Designing a nanobody against alkylmercury lyase

The target is alkylmercury lyase from Corynebacterium, possibly just one domain of it. The site is largely helical, mixing acidic, polar and hydrophobic side chains, and extends into neighbouring loops.

Target sequence: MHSVKSLSPSARDLHILLKGHTDGGVQQLADRLISPNPTPHLAHLSTGASVYTWCVLDTFILAGLFACDVQVESRPPLAAAPLNVSLISNTLTASPEFVVSFPLACDENGVHFTEAFCPFANLFPTIEHYRHWAPLQPRPTVAISVDRANSIAADFALDIRTNTIKSSDLSLSL

Starting nanobody sequence: QVQLVESGGGLVQAEGSLRLSCLVSGDFPSRYVLGWYRQAPGKQREFVARIKYDDEILYADSVRGRFTISKDNSKKTLYLQMGSLQPEDTAVYYCRLVSRGDYWGQGTQVTVSS

Here is the predicted structure of the unmutated complex.
């Protein structure tokens, strides 16, 4: 079982997490990241689609997969109102105080990423709000900037679009 | 917008070497993947090697140890040093840039004779 234990998350962590979900390319992966039901995370894509995603990172992944702009409405845990982030022409607009929780892997055997990862990958208005939420969780996380979260998602999406990551190469590097 | 021009192809004897170049012109993005692909007659195009903007490199198993990918950012040029060439390496080699756009060069023929 491979896990995400890096204190410095990268696109490699997403490859490990989503192993087995990328075989069908861009559209199959996109379909798996979209929730059929409302979630705290709403992505308005410049393609014309508005979709709910399982976590906030999925909104950036979708933008990368479709090479499009995105406007994100994401409601933090313990909050009533959504926060807004936009990615337009590779320009990220977000409060500099925003942070994203990135789950560190623990035990992922037999547990789908929508249960093991997504509930713990959230957007917060400040590091202080994250720090009130994080100790209450059964999964450890690290806080990263929105810029870093977008960079991770964009690198991952480029790998998927170029179809250049092989399961054997990924396994060996663990 | 972006144009890719390959050069350096030709005819070479087995066990020989060639160096391919790909000049990138136009708007050069900050986040990208540059790669080499090849297509033999009657076969599907296949991945050869790629290098990312942060210098992370990946090779296809069939060329690892024989080919070396590199780039020169100041010259906006991607390279493929091909060594220990075999007849099965015969193909048209294509340069590819992926960013927001997905761009291909025209290809350059490599022919390895036995």
């Amino acid at each position: 079982m491979h896990s995400v234990k890096s204190l410095s998350p990268s696109a490699r962590d997403l490859h490990i997490l989503l192993k087995g979900h990328t075989d069908g390319g861009v559209q199959q992966l996109a379909d798996r990241l979209i929730s059929p039901n409302p979630t705290p995370h709403l992505a308005h894509l410049s393609t014309g689609a508005s979709v709910y995603t399982w976590c906030v990172l999925d909104t950036f992944i979708l933008a990368g997969l479709f090479a499009c702009d995105v406007q994100v409405e994401s409601r933090p845990p313990l909050a009533a109102a959504p926060l807004n982030v936009s990615l337009i022409s590779n320009t990220l607009t977000a409060s500099p105080e925003f942070v994203v929780s990135f789950p560190l892997a623990c035990d992922e055997n037999g547990v789908h990423f929508t249960e093991a990862f997504c509930p713990f990958a959230n957007l917060f208005p400040t590091i202080e709000h994250y720090r009130h939420w994080a100790p209450l969780q059964p999964r450890p996380t690290v806080a990263i900037s929105v810029d870093r979260a977008n960079s991770i998602a964009a690198d991952f999406a480029l790998d998927i679009r170029t179809n250049t990551i092989k399961s054997s190469d990924l396994s060996l590097s663990l | 917008q972006v144009q890719l021009v390959e050069s350096g192809g030709g005819l070479v004897q087995a066990e020989g070497s060639l160096r391919l170049s790909c000049l990138v012109s136009g708007d050069f993005p900050s986040r990208y993947v540059l790669g080499w692909y090849r297509q033999a007659p009657g076969k599907q195009r296949e991945f050869v090697a790629r290098i990312k903007y942060d210098d992370e490199i990946l090779y296809a198993d069939s060329v690892r140890g024989r080919f070396t990918i590199s780039k020169d950012n100041s010259k906006k040029t991607l390279y493929l040093q091909m060594g220990s060439l075999q007849p099965e390496d015969t193909a048209v080699y294509y340069c590819r840039l992926v960013s927001r756009g997905d761009y291909w060069g025209q290809g350059t023929q490599v022919t390895v004779s036995s």

Every structure and verdict on binding here is computed, and none is measured. Numbering runs sequentially along each chain, without an antibody scheme. Each mutant is compared with its parent, the best design so far, and all changes are in the binder.

What happens when p.Leu58His, p.Val98Gln and p.Arg100Leu come together? Predicted binding is far weaker. In the parent, Leu58 rests on target Thr164, and Val98 on target Leu158 and Thr162. Arg100 in CDR3 forms a salt bridge with target Asp69 and hydrogen bonds with target Ala67, Asn90 and Arg161. The mutant cannot be placed reliably, and no single change can be blamed.

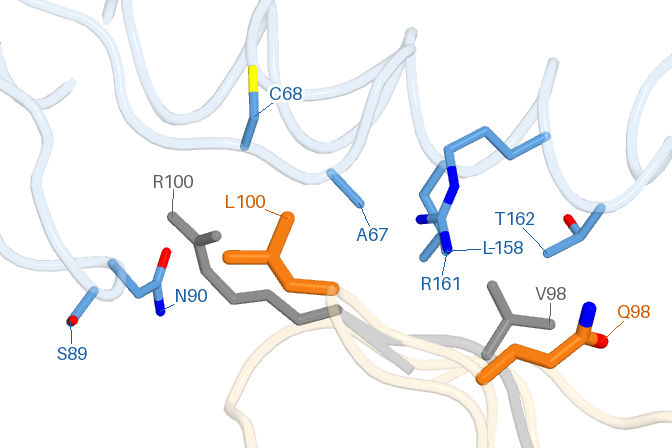
Close-up of p.Arg100Leu and p.Val98Gln, old side chains gray and new ones orange, with target residues including Ala67, Asn90 and Leu158 in blue. The close-ups each come from a single predicted structure, whose polar contacts are dashed; the description keeps to bonds found in a majority of the models.

How does p.Arg31Asn fare in CDR1? It gives weaker predicted binding. Arg31 pairs with target Asp155, hydrogen-bonds to target Ser151 and lies against target Ala154 and Leu158. Asparagine only grazes these residues, suggesting that length and positive charge suit this stretch of helix.

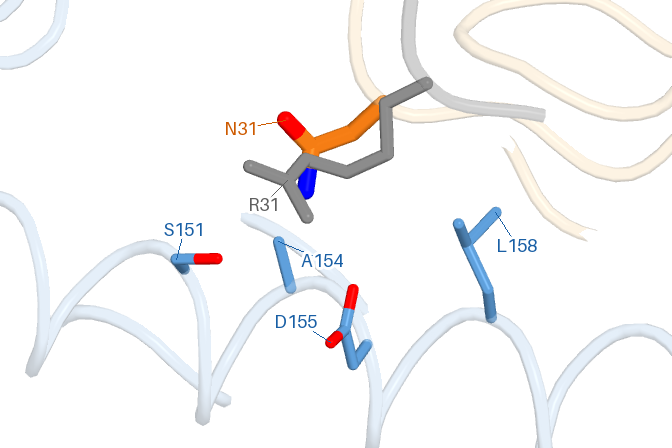
The p.Arg31Asn change beside target Ser151, Ala154, Asp155 and Leu158.

What does p.Gly101Lys do in CDR3? Predicted binding is stronger, and this mutant becomes the parent. Lysine, like glycine, hardly reaches target Arg161, so its own contacts do not explain the gain. The binder shifts, however: its Tyr37 settles on target Ile165 and its Arg96 bonds to the backbone of target Thr164. These gains may outweigh bringing binder Asp102 near the similarly charged target Asp169.

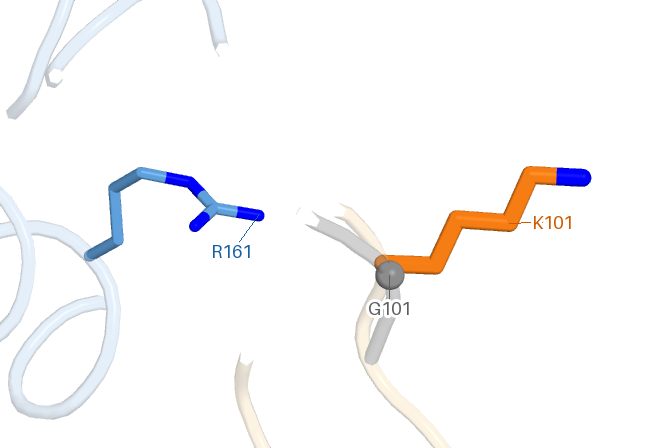
The p.Gly101Lys change near target Arg161, with the old binder laid onto the new pose.

What follows from p.Tyr53Ser, p.Asp54Asn and p.Arg100Thr? Binding is predicted to be much weaker, with no dependable model of the complex. The parent's Tyr53 leans on and hydrogen-bonds to target Asp155, as its Arg100 does with target Ala67. Neutralizing binder Asp54 might ease repulsion from Asp155, but any benefit is hidden in this combination.

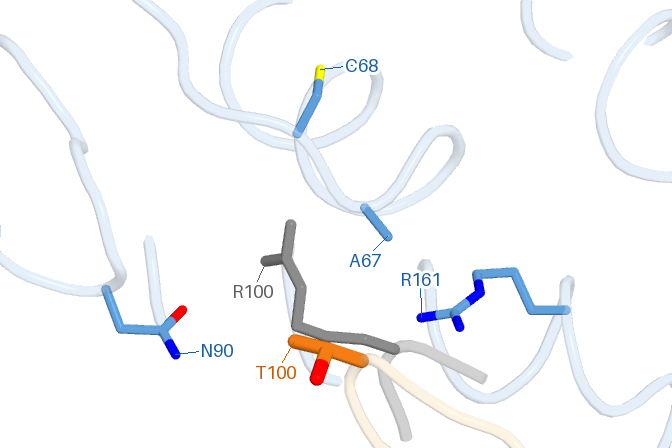
The p.Arg100Thr change with target Ala67, Asn90 and Arg161.

And if CDR3 takes p.Arg96Gln, p.Ser99Gln and p.Arg100Lys? Predicted binding is again far weaker. The parent's Arg96 bonds to the backbone of target Thr162 and Thr164, while its Ser99 and Arg100 use their own backbones to hold target Arg161. The mutant's placement is uncertain, but keeping a positive charge at position 100 is evidently not enough here.

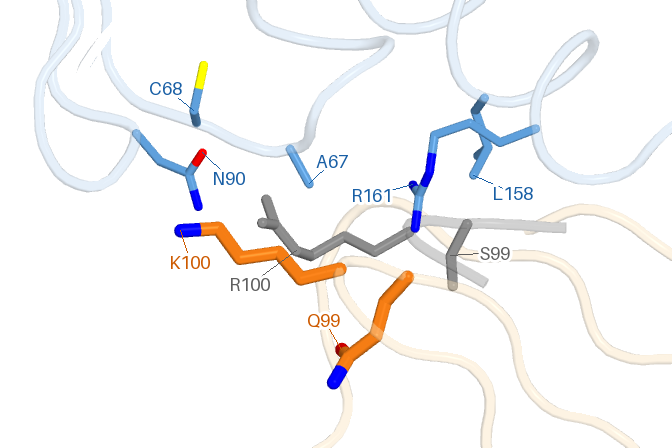
The p.Arg100Lys and p.Ser99Gln changes near target Ala67, Leu158 and Arg161.

What does p.Arg100Thr do alone? It makes predicted binding much weaker. Where arginine bonds to target Ala67 and Arg161, threonine only brushes them. The binder also moves, gaining hydrogen bonds to target Ser151 and Thr162 while its Trp104 loses target Asp169, so the cost may be partly local and partly a matter of overall seating.

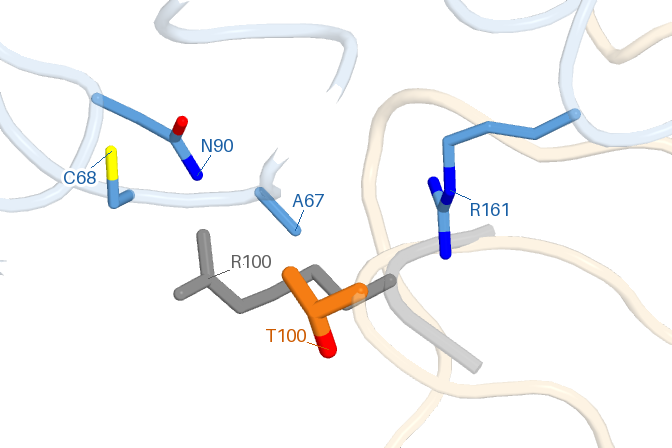
The p.Arg100Thr change beside target Ala67, Cys68, Asn90 and Arg161.

How does CDR1 respond to p.Pro29Gly? Predicted binding is essentially unchanged, and the parent stays. Neither residue keeps a lasting contact with the target. As the binder shifts, its Tyr53 gains target Leu158, while contacts with target Ile165, Thr164 and Ala67 are lost, apparently with little net effect.

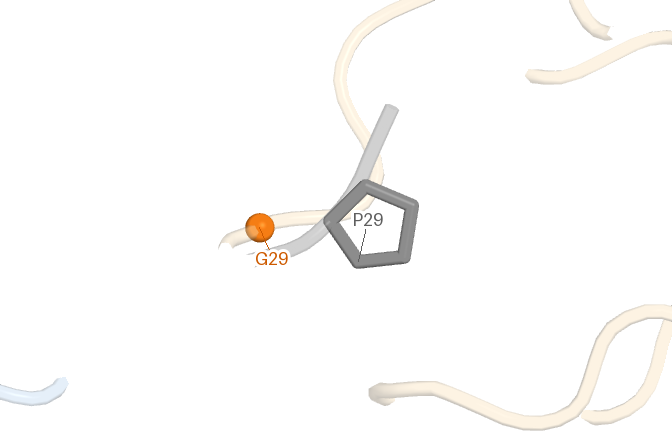
The p.Pro29Gly change, with no target residue near enough to draw.

Where do p.Arg31Leu, p.Ser99Tyr and p.Lys101Ser lead? They lead to far weaker predicted binding. Leu31 touches target Ser151 but cannot replace arginine's salt bridge to target Asp155, although binder Lys52 picks one up. Tyr99 keeps the backbone bond to target Arg161, and Ser101 stays as peripheral as the lysine. Binder Arg96 also loses its bonds to target Thr162 and Thr164, which may add to the damage.

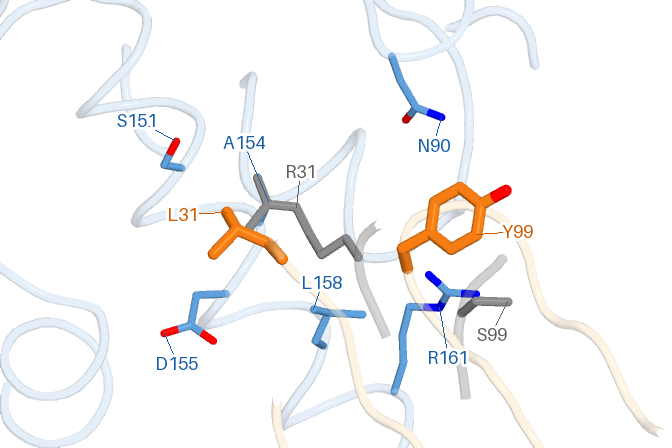
The p.Arg31Leu and p.Ser99Tyr changes with target Ser151, Asp155 and Arg161.

What about p.Lys52Arg, p.Tyr53Leu and p.Ser99Thr? This mutant's predicted binding is much weaker. Arg52 preserves the salt bridge to target Asp159, but Leu53 loses tyrosine's hold on target Asp155, and Thr99 loses the backbone bond to target Arg161. In the shifted complex, binder Val98 also leaves target Leu158 and Arg161. New contacts elsewhere seem unable to compensate.

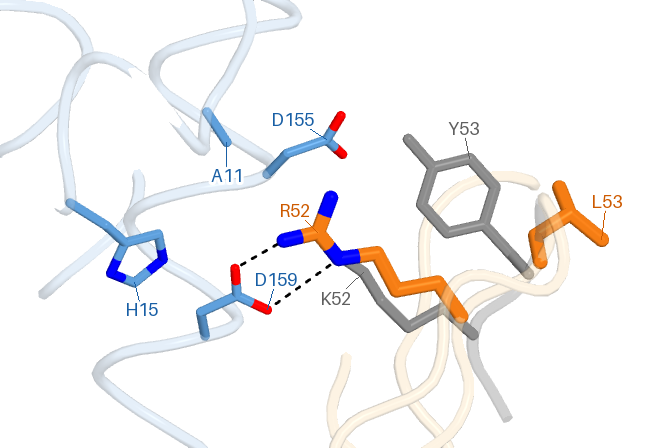
The p.Lys52Arg and p.Tyr53Leu changes near target Asp155 and Asp159.

What is the effect of p.Arg100His? Predicted binding becomes far weaker, and no trustworthy complex emerges. Histidine is shorter than arginine and mostly neutral, so it may fail to reach the backbone of target Ala67 as the parent does.

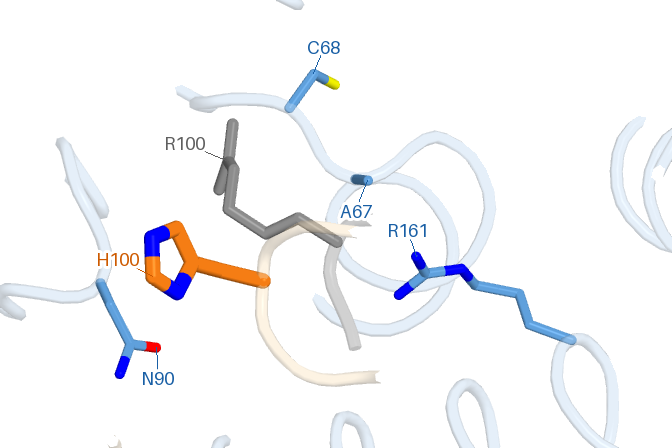
The p.Arg100His change with target Ala67, Asn90 and Arg161.

And next door, p.Ser99Trp? Much weaker binding is predicted. Ser99 holds target Arg161 through its backbone, which tryptophan could do in principle. The large ring may disturb how the loop sits, though without a reliable complex that remains a guess.

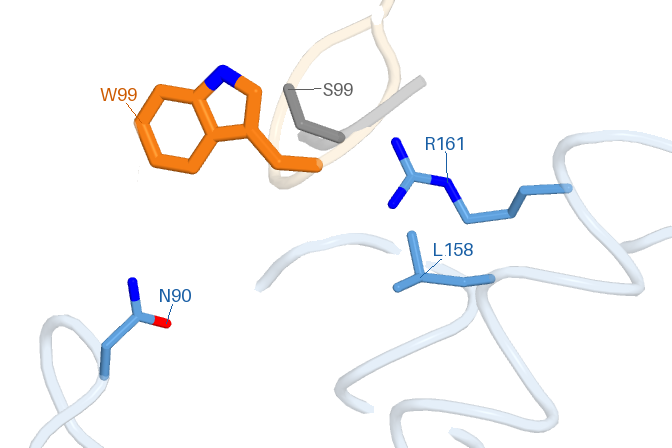
The p.Ser99Trp change beside target Asn90, Leu158 and Arg161.

How do p.Tyr32Trp, p.Tyr53Asn and p.Lys101Trp act together? They leave predicted binding far weaker. The parent's Tyr32 and Lys101 only skim target Leu158 and Arg161, respectively, whereas its Tyr53 bonds to target Asp155. The mutant has no settled placement, and added bulk cannot be separated from the loss of Tyr53.

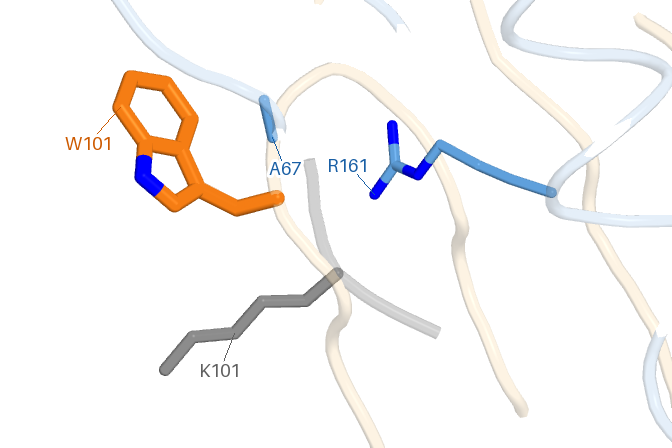
The p.Lys101Trp change near target Ala67 and Arg161.

What comes of p.Val33Tyr in CDR1? Predicted binding is much weaker, and the binder's position is unresolved. Val33 sits against target Leu158 and Thr162, where there is probably room for a small hydrophobic side chain but not an aromatic ring.

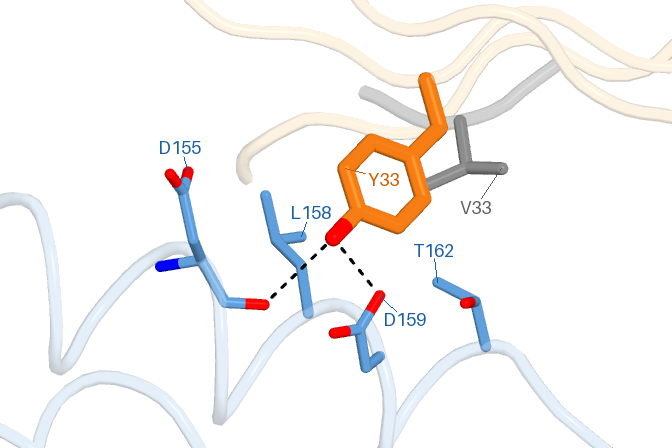
The p.Val33Tyr change with target Asp155, Leu158, Asp159 and Thr162.

How does p.Arg100Trp compare with the parent? Its predicted binding is far weaker. A rigid ring may fit poorly where flexible arginine bonds to target Ala67 and Arg161, but there is no convincing complex to confirm this.

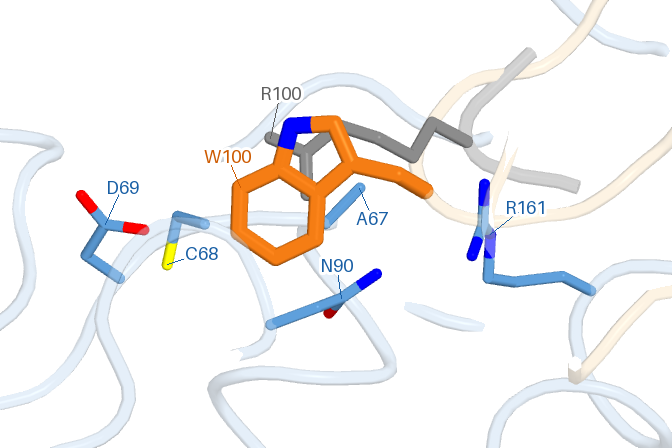
The p.Arg100Trp change beside target Ala67, Asp69, Asn90 and Arg161.

What if p.Tyr53Leu and p.Arg96Tyr accompany p.Arg100Trp? Predicted binding is much weaker here too, with no clear placement. Each change replaces a side chain that hydrogen-bonds to the target, at Asp155, at Thr162 and Thr164, or at Ala67, so any of them could contribute.

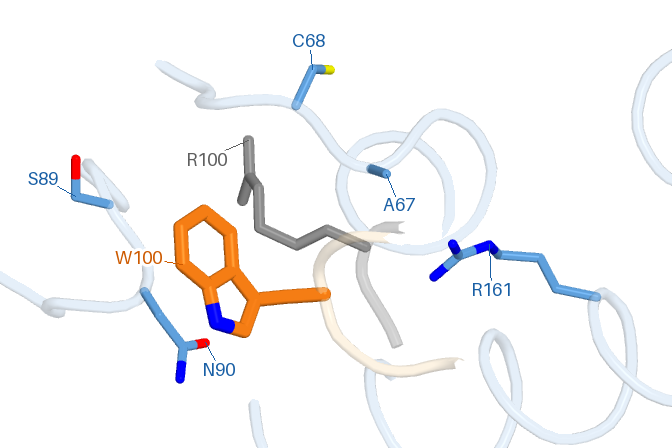
The p.Arg100Trp change with target Ala67, Ser89, Asn90 and Arg161.

What if p.Phe28Tyr and p.Leu58Lys accompany p.Arg100Thr? Predicted binding is stronger, and all three changes are kept. Thr100 gives up target Ala67 but retains the backbone bond to target Arg161, while binder Arg31 regains its bond to target Ser151. Since p.Arg100Thr alone does badly, one or both companions presumably make the difference. The contacts do not show how, because binder positions 28 and 58 make no consistent contact before or after.

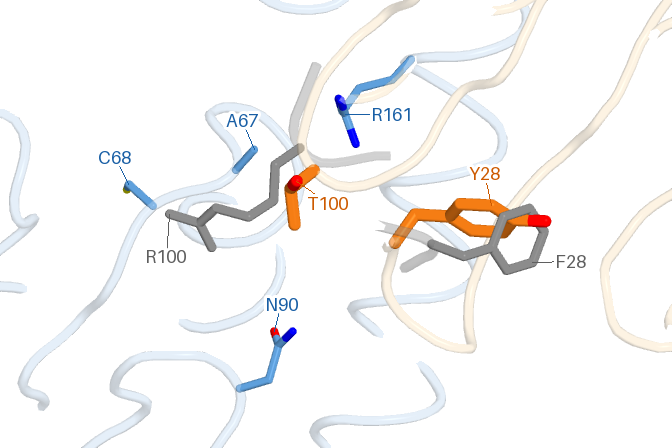
The p.Arg100Thr and p.Phe28Tyr changes, with target Ala67, Asn90 and Arg161.

This mutant is the best overall, carrying p.Phe28Tyr, p.Leu58Lys, p.Arg100Thr and p.Gly101Lys. Its predicted binding is far stronger than that of the starting design, and its interface is modelled with confidence.

Final nanobody sequence: QVQLVESGGGLVQAEGSLRLSCLVSGDYPSRYVLGWYRQAPGKQREFVARIKYDDEIKYADSVRGRFTISKDNSKKTLYLQMGSLQPEDTAVYYCRLVSTKDYWGQGTQVTVSS

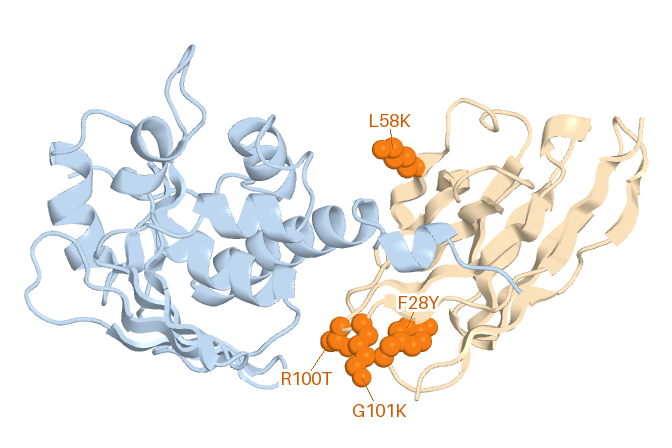
The whole final complex, target pale blue and binder pale orange, with side chains that differ from the start as orange spheres.

So what does this target want? The predictions favor positive charges and hydrogen-bond donors facing its acidic helix: binder Arg31 and Tyr53 at target Asp155, and binder Lys52 at target Asp159. They favor compact hydrophobic residues, binder Val33 and Val98, over target Leu158 and Thr162. In CDR3, Arg96 reaches the target's backbone, while the backbone at positions 99 and 100 holds target Arg161. Framework Tyr37 and Trp104 extend the interface to target Ile165 and Asp169, and binder Lys101 appears to help indirectly.

The predictions argue against large rings at binder positions 33, 99 and 100, and against shortening Arg31. At position 100 they favor arginine, or threonine in the company of Tyr28 and Lys58, so a change there is best judged together with the rest of the binder.